# Side-chain recognition between a minibinder and a Cytophagales antitoxin

A tyrosine near the target's C terminus presented a broad aromatic ring beside a loop carrying an isoleucine and another tyrosine. This patch and a long N-terminal helix formed most of the modelled site on the antitoxin Xre/MbcA/ParS-like toxin-binding domain-containing protein from Cytophagales.

Target sequence: MNSYLYKLVVNQQHQANQLTMQVSIPQIMTALGGDSVVKRRVETTFDLIDLVNEGLPMQSVKFLQDNLGFSNRLMSHLLAISESTYQRRIRAKSSLTKDETEKVISLSELYAKGIDILGSPEKFHYWLDSPNYALGNRKPIDLLNSTVGRQEAMEILFRIQYGIYS

Starting 90-residue minibinder: SREQQRNAAIAYQFLAALRKALEQLDASGQLTEERERQIAEFANDAGDFARGQSTPDEFLASARKHRGLFIFPPRRYDRLVARADEILSQ

Folding the sequences together gives this model.
């Protein structure tokens, strides 16, 4: 009985968290440059899967980099590639790998949610660079180089949005 | 949608509170069969709300109905309910 009960509560909590963290496909595509950059229509989850398998164009990555206000060094670090590789891919107008595309989509979700919750890109940039008590006085920007860290940043944004459990 | 995400975020916070209440009742030997049924019922109610299967008023009624589960301490839960009511009234 107790084991079943703990599992029920945990499973419901997990499902609610997943629903909370959803960012719409239009929001993701806007962060990546929209129709001016991605030359295919991306409206459904299957379209997004196809885009991931094809790989994002480097122009989308550059658009997102500009939105985030990130240096080439930081952006390449977050993609887990060298700065020289990043610059070479921009010059070659190449597509990202599947793994790199998934990281860029994760960052685009964070950006889209951050500007929506905080109200502007300027407020989002300020938040990223500000020590945060919930992170042990780490800056959110310093967490973005791992999936776990990006998830932590996203969860804090949702707590800011509603302020419901203090 | 924004409404769905709002509702799911609220449900998440109540499920987090419910998980703590379960742990505290269990550890203190106060997890009766009746409280087990109430915890399961409220967990399902919060899940339904997160998935858009109940209204804000239905969820708040369930949250108030199950207040008795939150005895460590009750004021913290009361503040959670009041904040949820405020957000859901917007």

Nothing was measured in a laboratory: all structures and outcomes were computed predictions. Binder helix 1 spanned both regions of the site, helix 2 lay along the N-terminal helix, and helix 4 met the C-terminal loop. Each variant was made from, and compared with, the parent sequence, meaning the best binder so far.

## 1. E23->W and N44->V

These edits were predicted to be roughly neutral for binding and were not kept. Binder E23 had rested against target Y6, which the tryptophan only grazed. Valine could not reproduce the hydrogen bond from binder N44 to target Q12. Neither original contact therefore appeared essential.

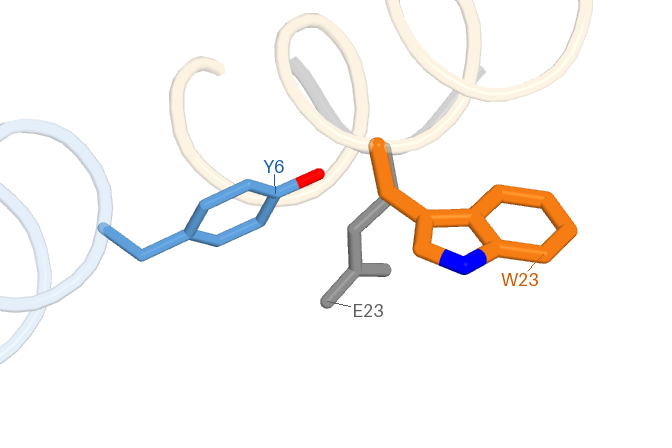
E23->W beside target Y6, with the old side chain gray, the new one orange and the target residue blue. In every panel, a dashed line is a polar contact in that particular model; the discussion ignores those that don't recur across predictions.

## 2. L80->V

This edit left the binder's predicted hold tighter and was carried forward. Leucine had touched target I164, whereas valine met both I164 and Y165. Binder Q13 gained hydrogen bonds to the target backbone at Y162 and I164, while binder R6, R76 and R83 lost bonds in that region. The shorter side chain may have let the loop settle more favorably.

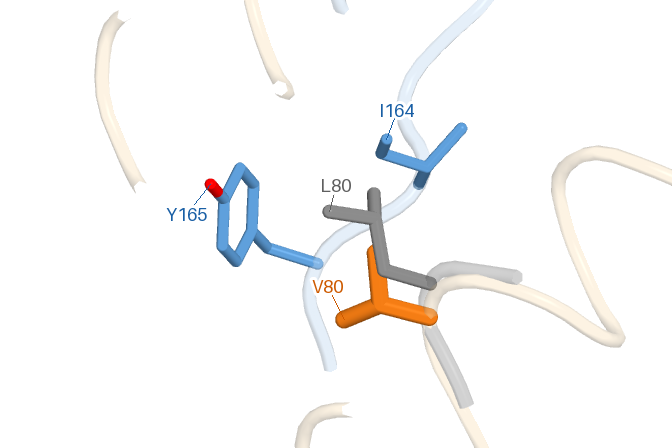
L80->V with target I164 and Y165.

## 3. Q13->H

This edit produced weaker predicted binding and was discarded. The binder's glutamine had hydrogen-bonded to the backbone of target Y162 and I164. Histidine lay against target F158, R159 and I164 without those bonds, and binder F14 and V80 lost contact with I164. A flexible amide probably matched the loop's backbone better than a rigid ring did.

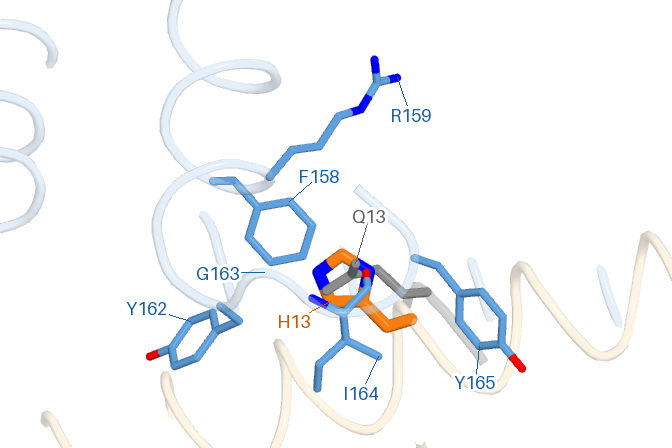
Q13->H among target F158, R159, Y162, I164 and Y165.

## 4. A16->L and L18->F

The pair was computed to be about neutral, so the parent sequence stood. At binder position 16, leucine skimmed target Q13 just as alanine had. At position 18, phenylalanine lost the leucine's marginal contact with target V9. Neither larger side chain found more surface to cover, although binder E36 gained contact with target N2.

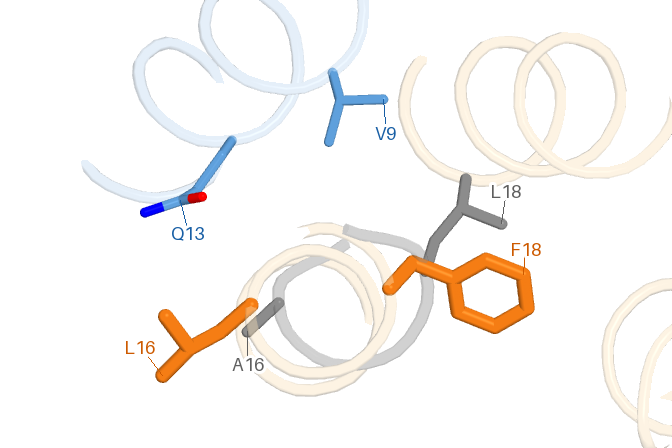
A16->L and L18->F with target V9 and Q13.

## 5. D26->N and R83->M

Together these edits loosened the modelled hold and were set aside. Binder position 26 exchanged a hydrogen bond to target Y6 for contact with target M1. Methionine preserved the arginine's packing against target I164 but could not donate its hydrogen bond to the G163 backbone. The cost could not be assigned to either edit alone.

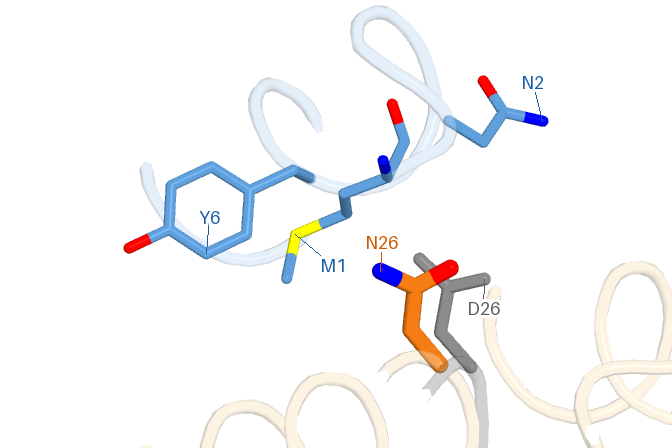
D26->N with target M1, N2 and Y6.

## 6. Q5->S and A9->S

The serines gave weaker predicted binding and were not retained. Binder Q5 had hydrogen-bonded to target K113 and the Q22 backbone, whereas the shorter serine touched target V23. Binder position 9 stayed against target Y162 but lost its packing and backbone hydrogen bond with target T20. The salt bridge from binder R2 to target D116 also disappeared, suggesting that the start of helix 1 was less well seated.

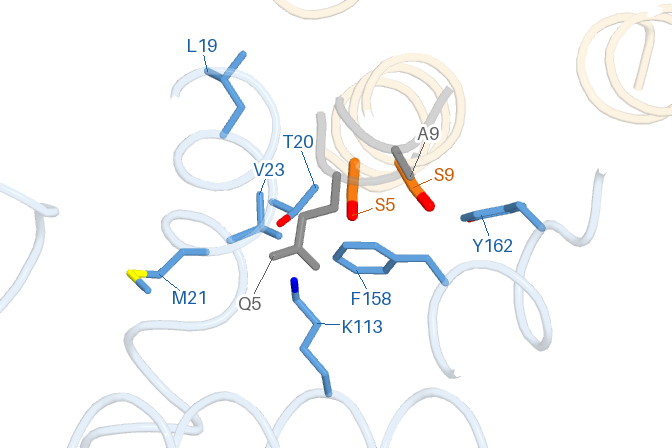
Q5->S and A9->S with target T20, V23, K113, Y162 and their neighbors.

## 7. Q5->R and D26->G

This combination was predicted to be detrimental, and the parent sequence remained. Arginine gave up the hydrogen bonds of binder Q5 and put a positive charge near target K113, a plausible source of repulsion. Glycine removed the bond from binder D26 to target Y6, although binder E23 formed one instead. Glycine's poor helix propensity may also have contributed.

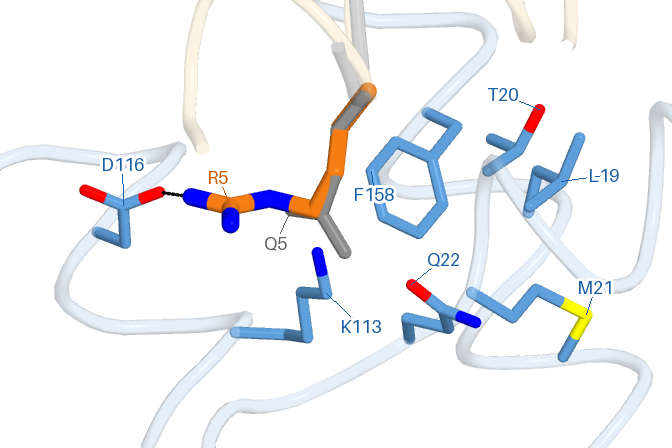
Q5->R with target Q22, K113, D116 and surrounding residues.

## 8. A8->S and D26->I

These edits tightened the computed hold, and both entered the parent sequence. Serine kept the alanine's contacts with target L19 and T20 and added hydrogen bonds to the side chain and backbone of T20. Isoleucine made no consistent target contact, but binder R19 now bonded to target Y6 in place of D26. A small hydroxyl paired with a threonine was a plausible source of the gain, though the edits were not separated.

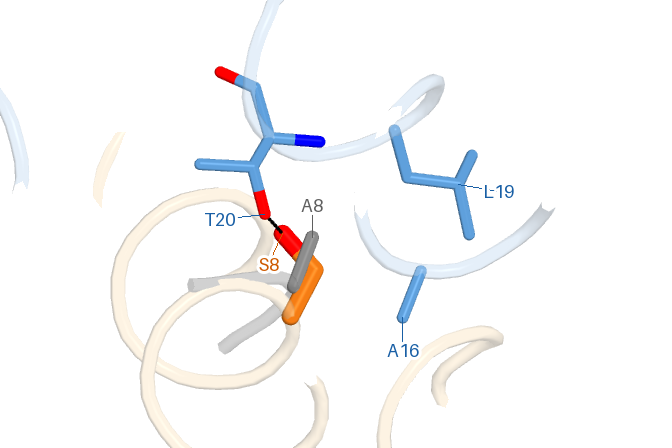
A8->S with target A16, L19 and T20.

## 9. E23->R and A50->L

The predicted result was weaker binding, and neither edit was kept. Arginine remained against target Y6 but lacked the glutamate's hydrogen bond to it. Leucine extended the alanine's contact with target A16 to Q15, while binder A43 parted from target V9 and binder N44 lost its bond to target Q12. The added bulk may have shifted helix 2.

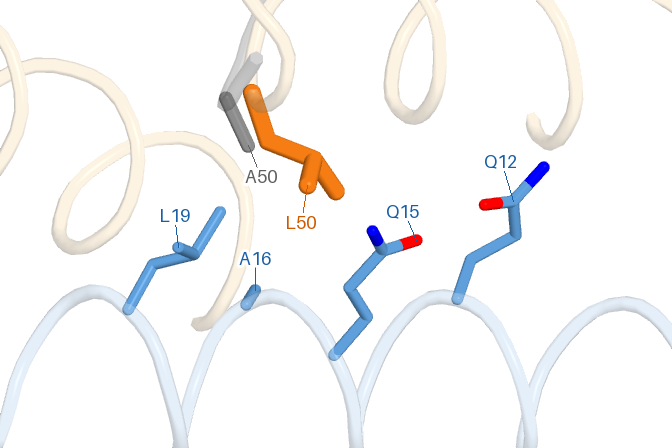
A50->L with target Q12, Q15, A16 and L19.

## 10. A9->V and R51->P

This pair was predicted to be severely detrimental and was discarded. Binder A9 had contacted target T20 and Y162, and binder R51 had hydrogen-bonded to target Q12 and Q15. The variant could not be placed reliably on the target, so its contacts were unknown. Proline may have disrupted helix 2, and β-branched valine may have fitted helix 1 poorly.

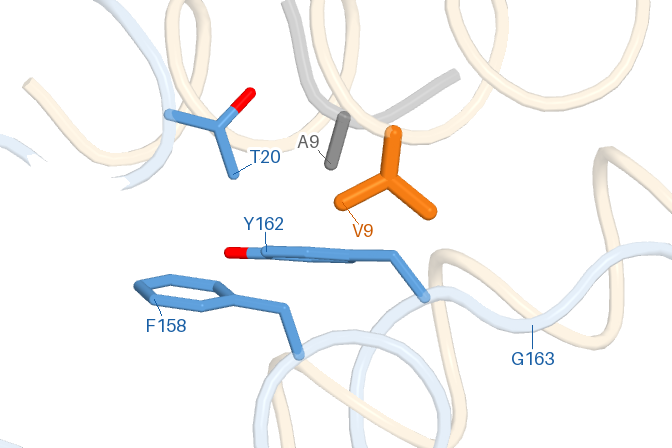
A9->V, superimposed on the parent sequence's pose, with target T20, F158, Y162 and G163.

## 11. R51->Y

This edit left the modelled hold about as it was and was not adopted. The arginine's hydrogen bonds to target Q12 and Q15 gave way to tyrosine packing against Q15 and L19. Either the new packing compensated for those bonds or the position contributed little.

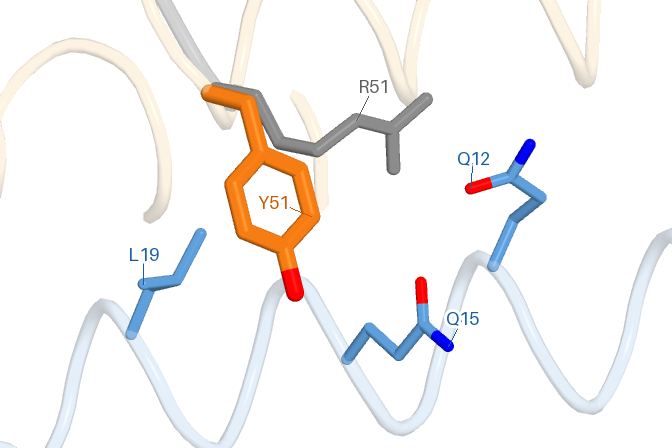
R51->Y with target Q12, Q15 and L19.

## 12. E36->K

The charge reversal produced essentially unaltered predicted binding, so the parent sequence stood. Glutamate and lysine both leaned on target L5. A leucine would be expected to engage their shared methylene groups, with little preference for the charge beyond them.

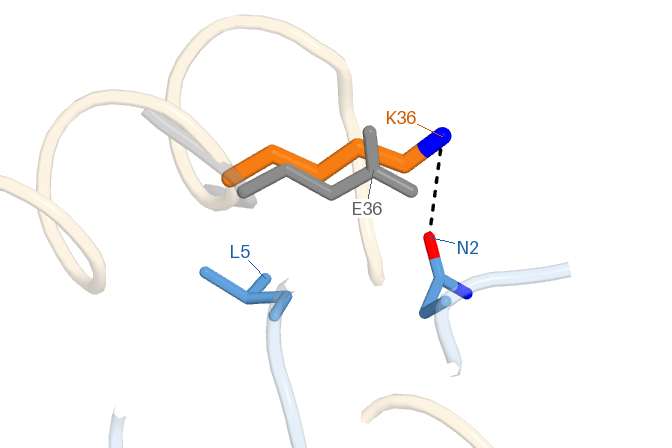
E36->K with target N2 and L5.

## 13. L22->V and R83->Y

These edits were computed to be strongly detrimental and were dropped. Binder L22 had nestled against target L5 and Y6, whereas the shorter valine only brushed Y6 and V9. Tyrosine at binder position 83 met target Y162 and I164 but lost the arginine's bond to the G163 backbone. Both ends of the interface may thus have suffered at once.

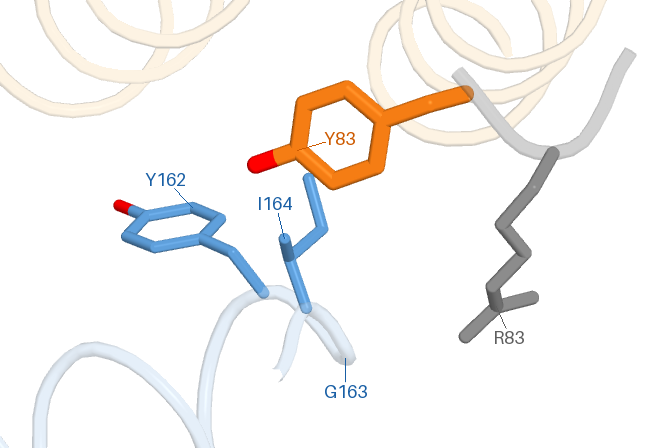
R83->Y with target Y162, G163 and I164.

## 14. R2->Y and Q13->W

This pair left the predicted hold far looser and was rejected. Tyrosine forfeited the salt bridge from binder R2 to target D116 and scarcely reached target Q161 and Y162. Tryptophan kept contact with target I164 but, like histidine earlier, lost the glutamine's bonds to the loop backbone. The rings apparently offered too little packing to repay the lost polar interactions.

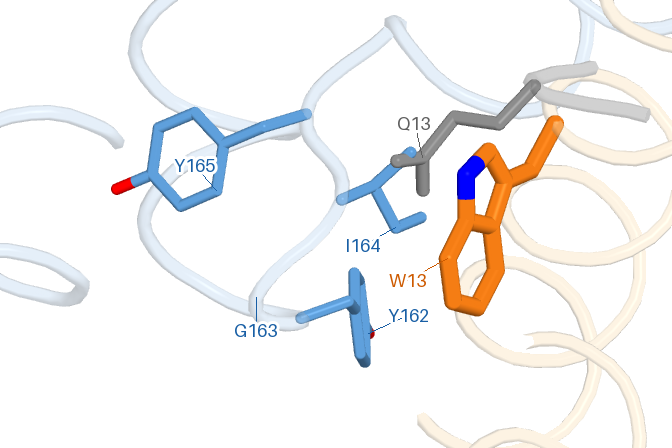
Q13->W with target Y162, G163, I164 and Y165.

## 15. Q5->Y and A9->Y

The tyrosines produced tighter predicted binding, and both were carried forward. Binder Y5 traded the glutamine's hydrogen bonds for packing against target K113, D116 and F158. Binder Y9 kept the alanine's backbone bond to target T20 and its contact with Y162, and added packing against T20, F158 and R159. The rings probably covered surface that the smaller residues had left exposed, though their individual shares were unresolved.

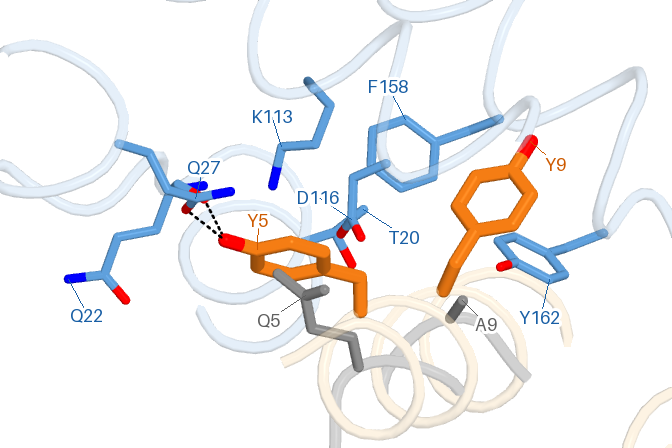
Q5->Y and A9->Y among target T20, K113, D116, F158 and Y162.

## 16. Y9->A and V80->L

These reversions were predicted to be highly detrimental and were not kept. Alanine retained only the contact with target Y162, and leucine lost the valine's packing against target I164 and Y165. Binder R2 also parted from target D116. The result was consistent with roles for both Y9 and V80 in the binder, without isolating either.

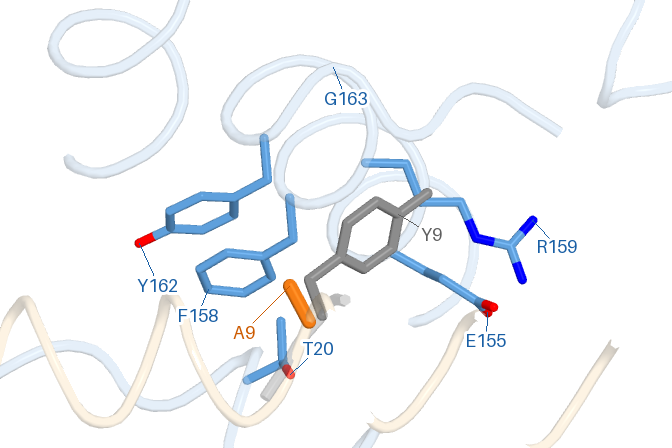
Y9->A with target T20, F158, R159, Y162 and their neighbors.

## The resulting design and the target's preferences

The best design was variant 15, which carried Q5->Y, A8->S, A9->Y, D26->I and L80->V. Its interface was modelled with confidence, and its predicted binding was far better than that of the starting design.

Final sequence: SREQYRNSYIAYQFLAALRKALEQLIASGQLTEERERQIAEFANDAGDFARGQSTPDEFLASARKHRGLFIFPPRRYDRVVARADEILSQ

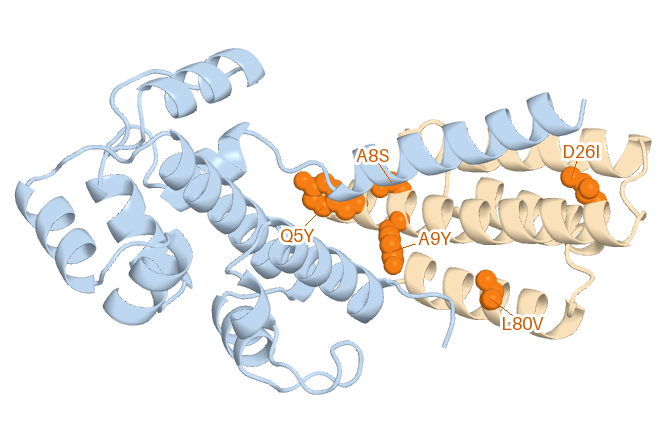
The whole final complex, with the target pale blue, the binder pale orange and the side chains that differ from the start as orange spheres.

The predictions favored a binder whose first helix combined aromatic packing with well-placed polar groups. Tyrosines at positions 5 and 9 covered the surface around target F158 and Y162, serine at 8 bonded to target T20, and arginine at 2 paired with target D116. At the target's C-terminal loop, the preferred binder residues were a compact valine at 80 against I164 and Y165, with glutamine at 13 and arginine at 83 bonding to the backbone. Leucine at binder position 22 covered target L5 and Y6. Of these preferences, only those at 13 and 80 rested on single edits.

Binder positions 16, 18, 36 and 44 tolerated the substitutions tried, and position 51 accepted tyrosine. The predictions disfavored rings at position 13 and, less certainly because the edits were paired, a positive charge near target K113, serines at 5 and 9, valine at 9 or 22, added bulk at 50, and proline within helix 2.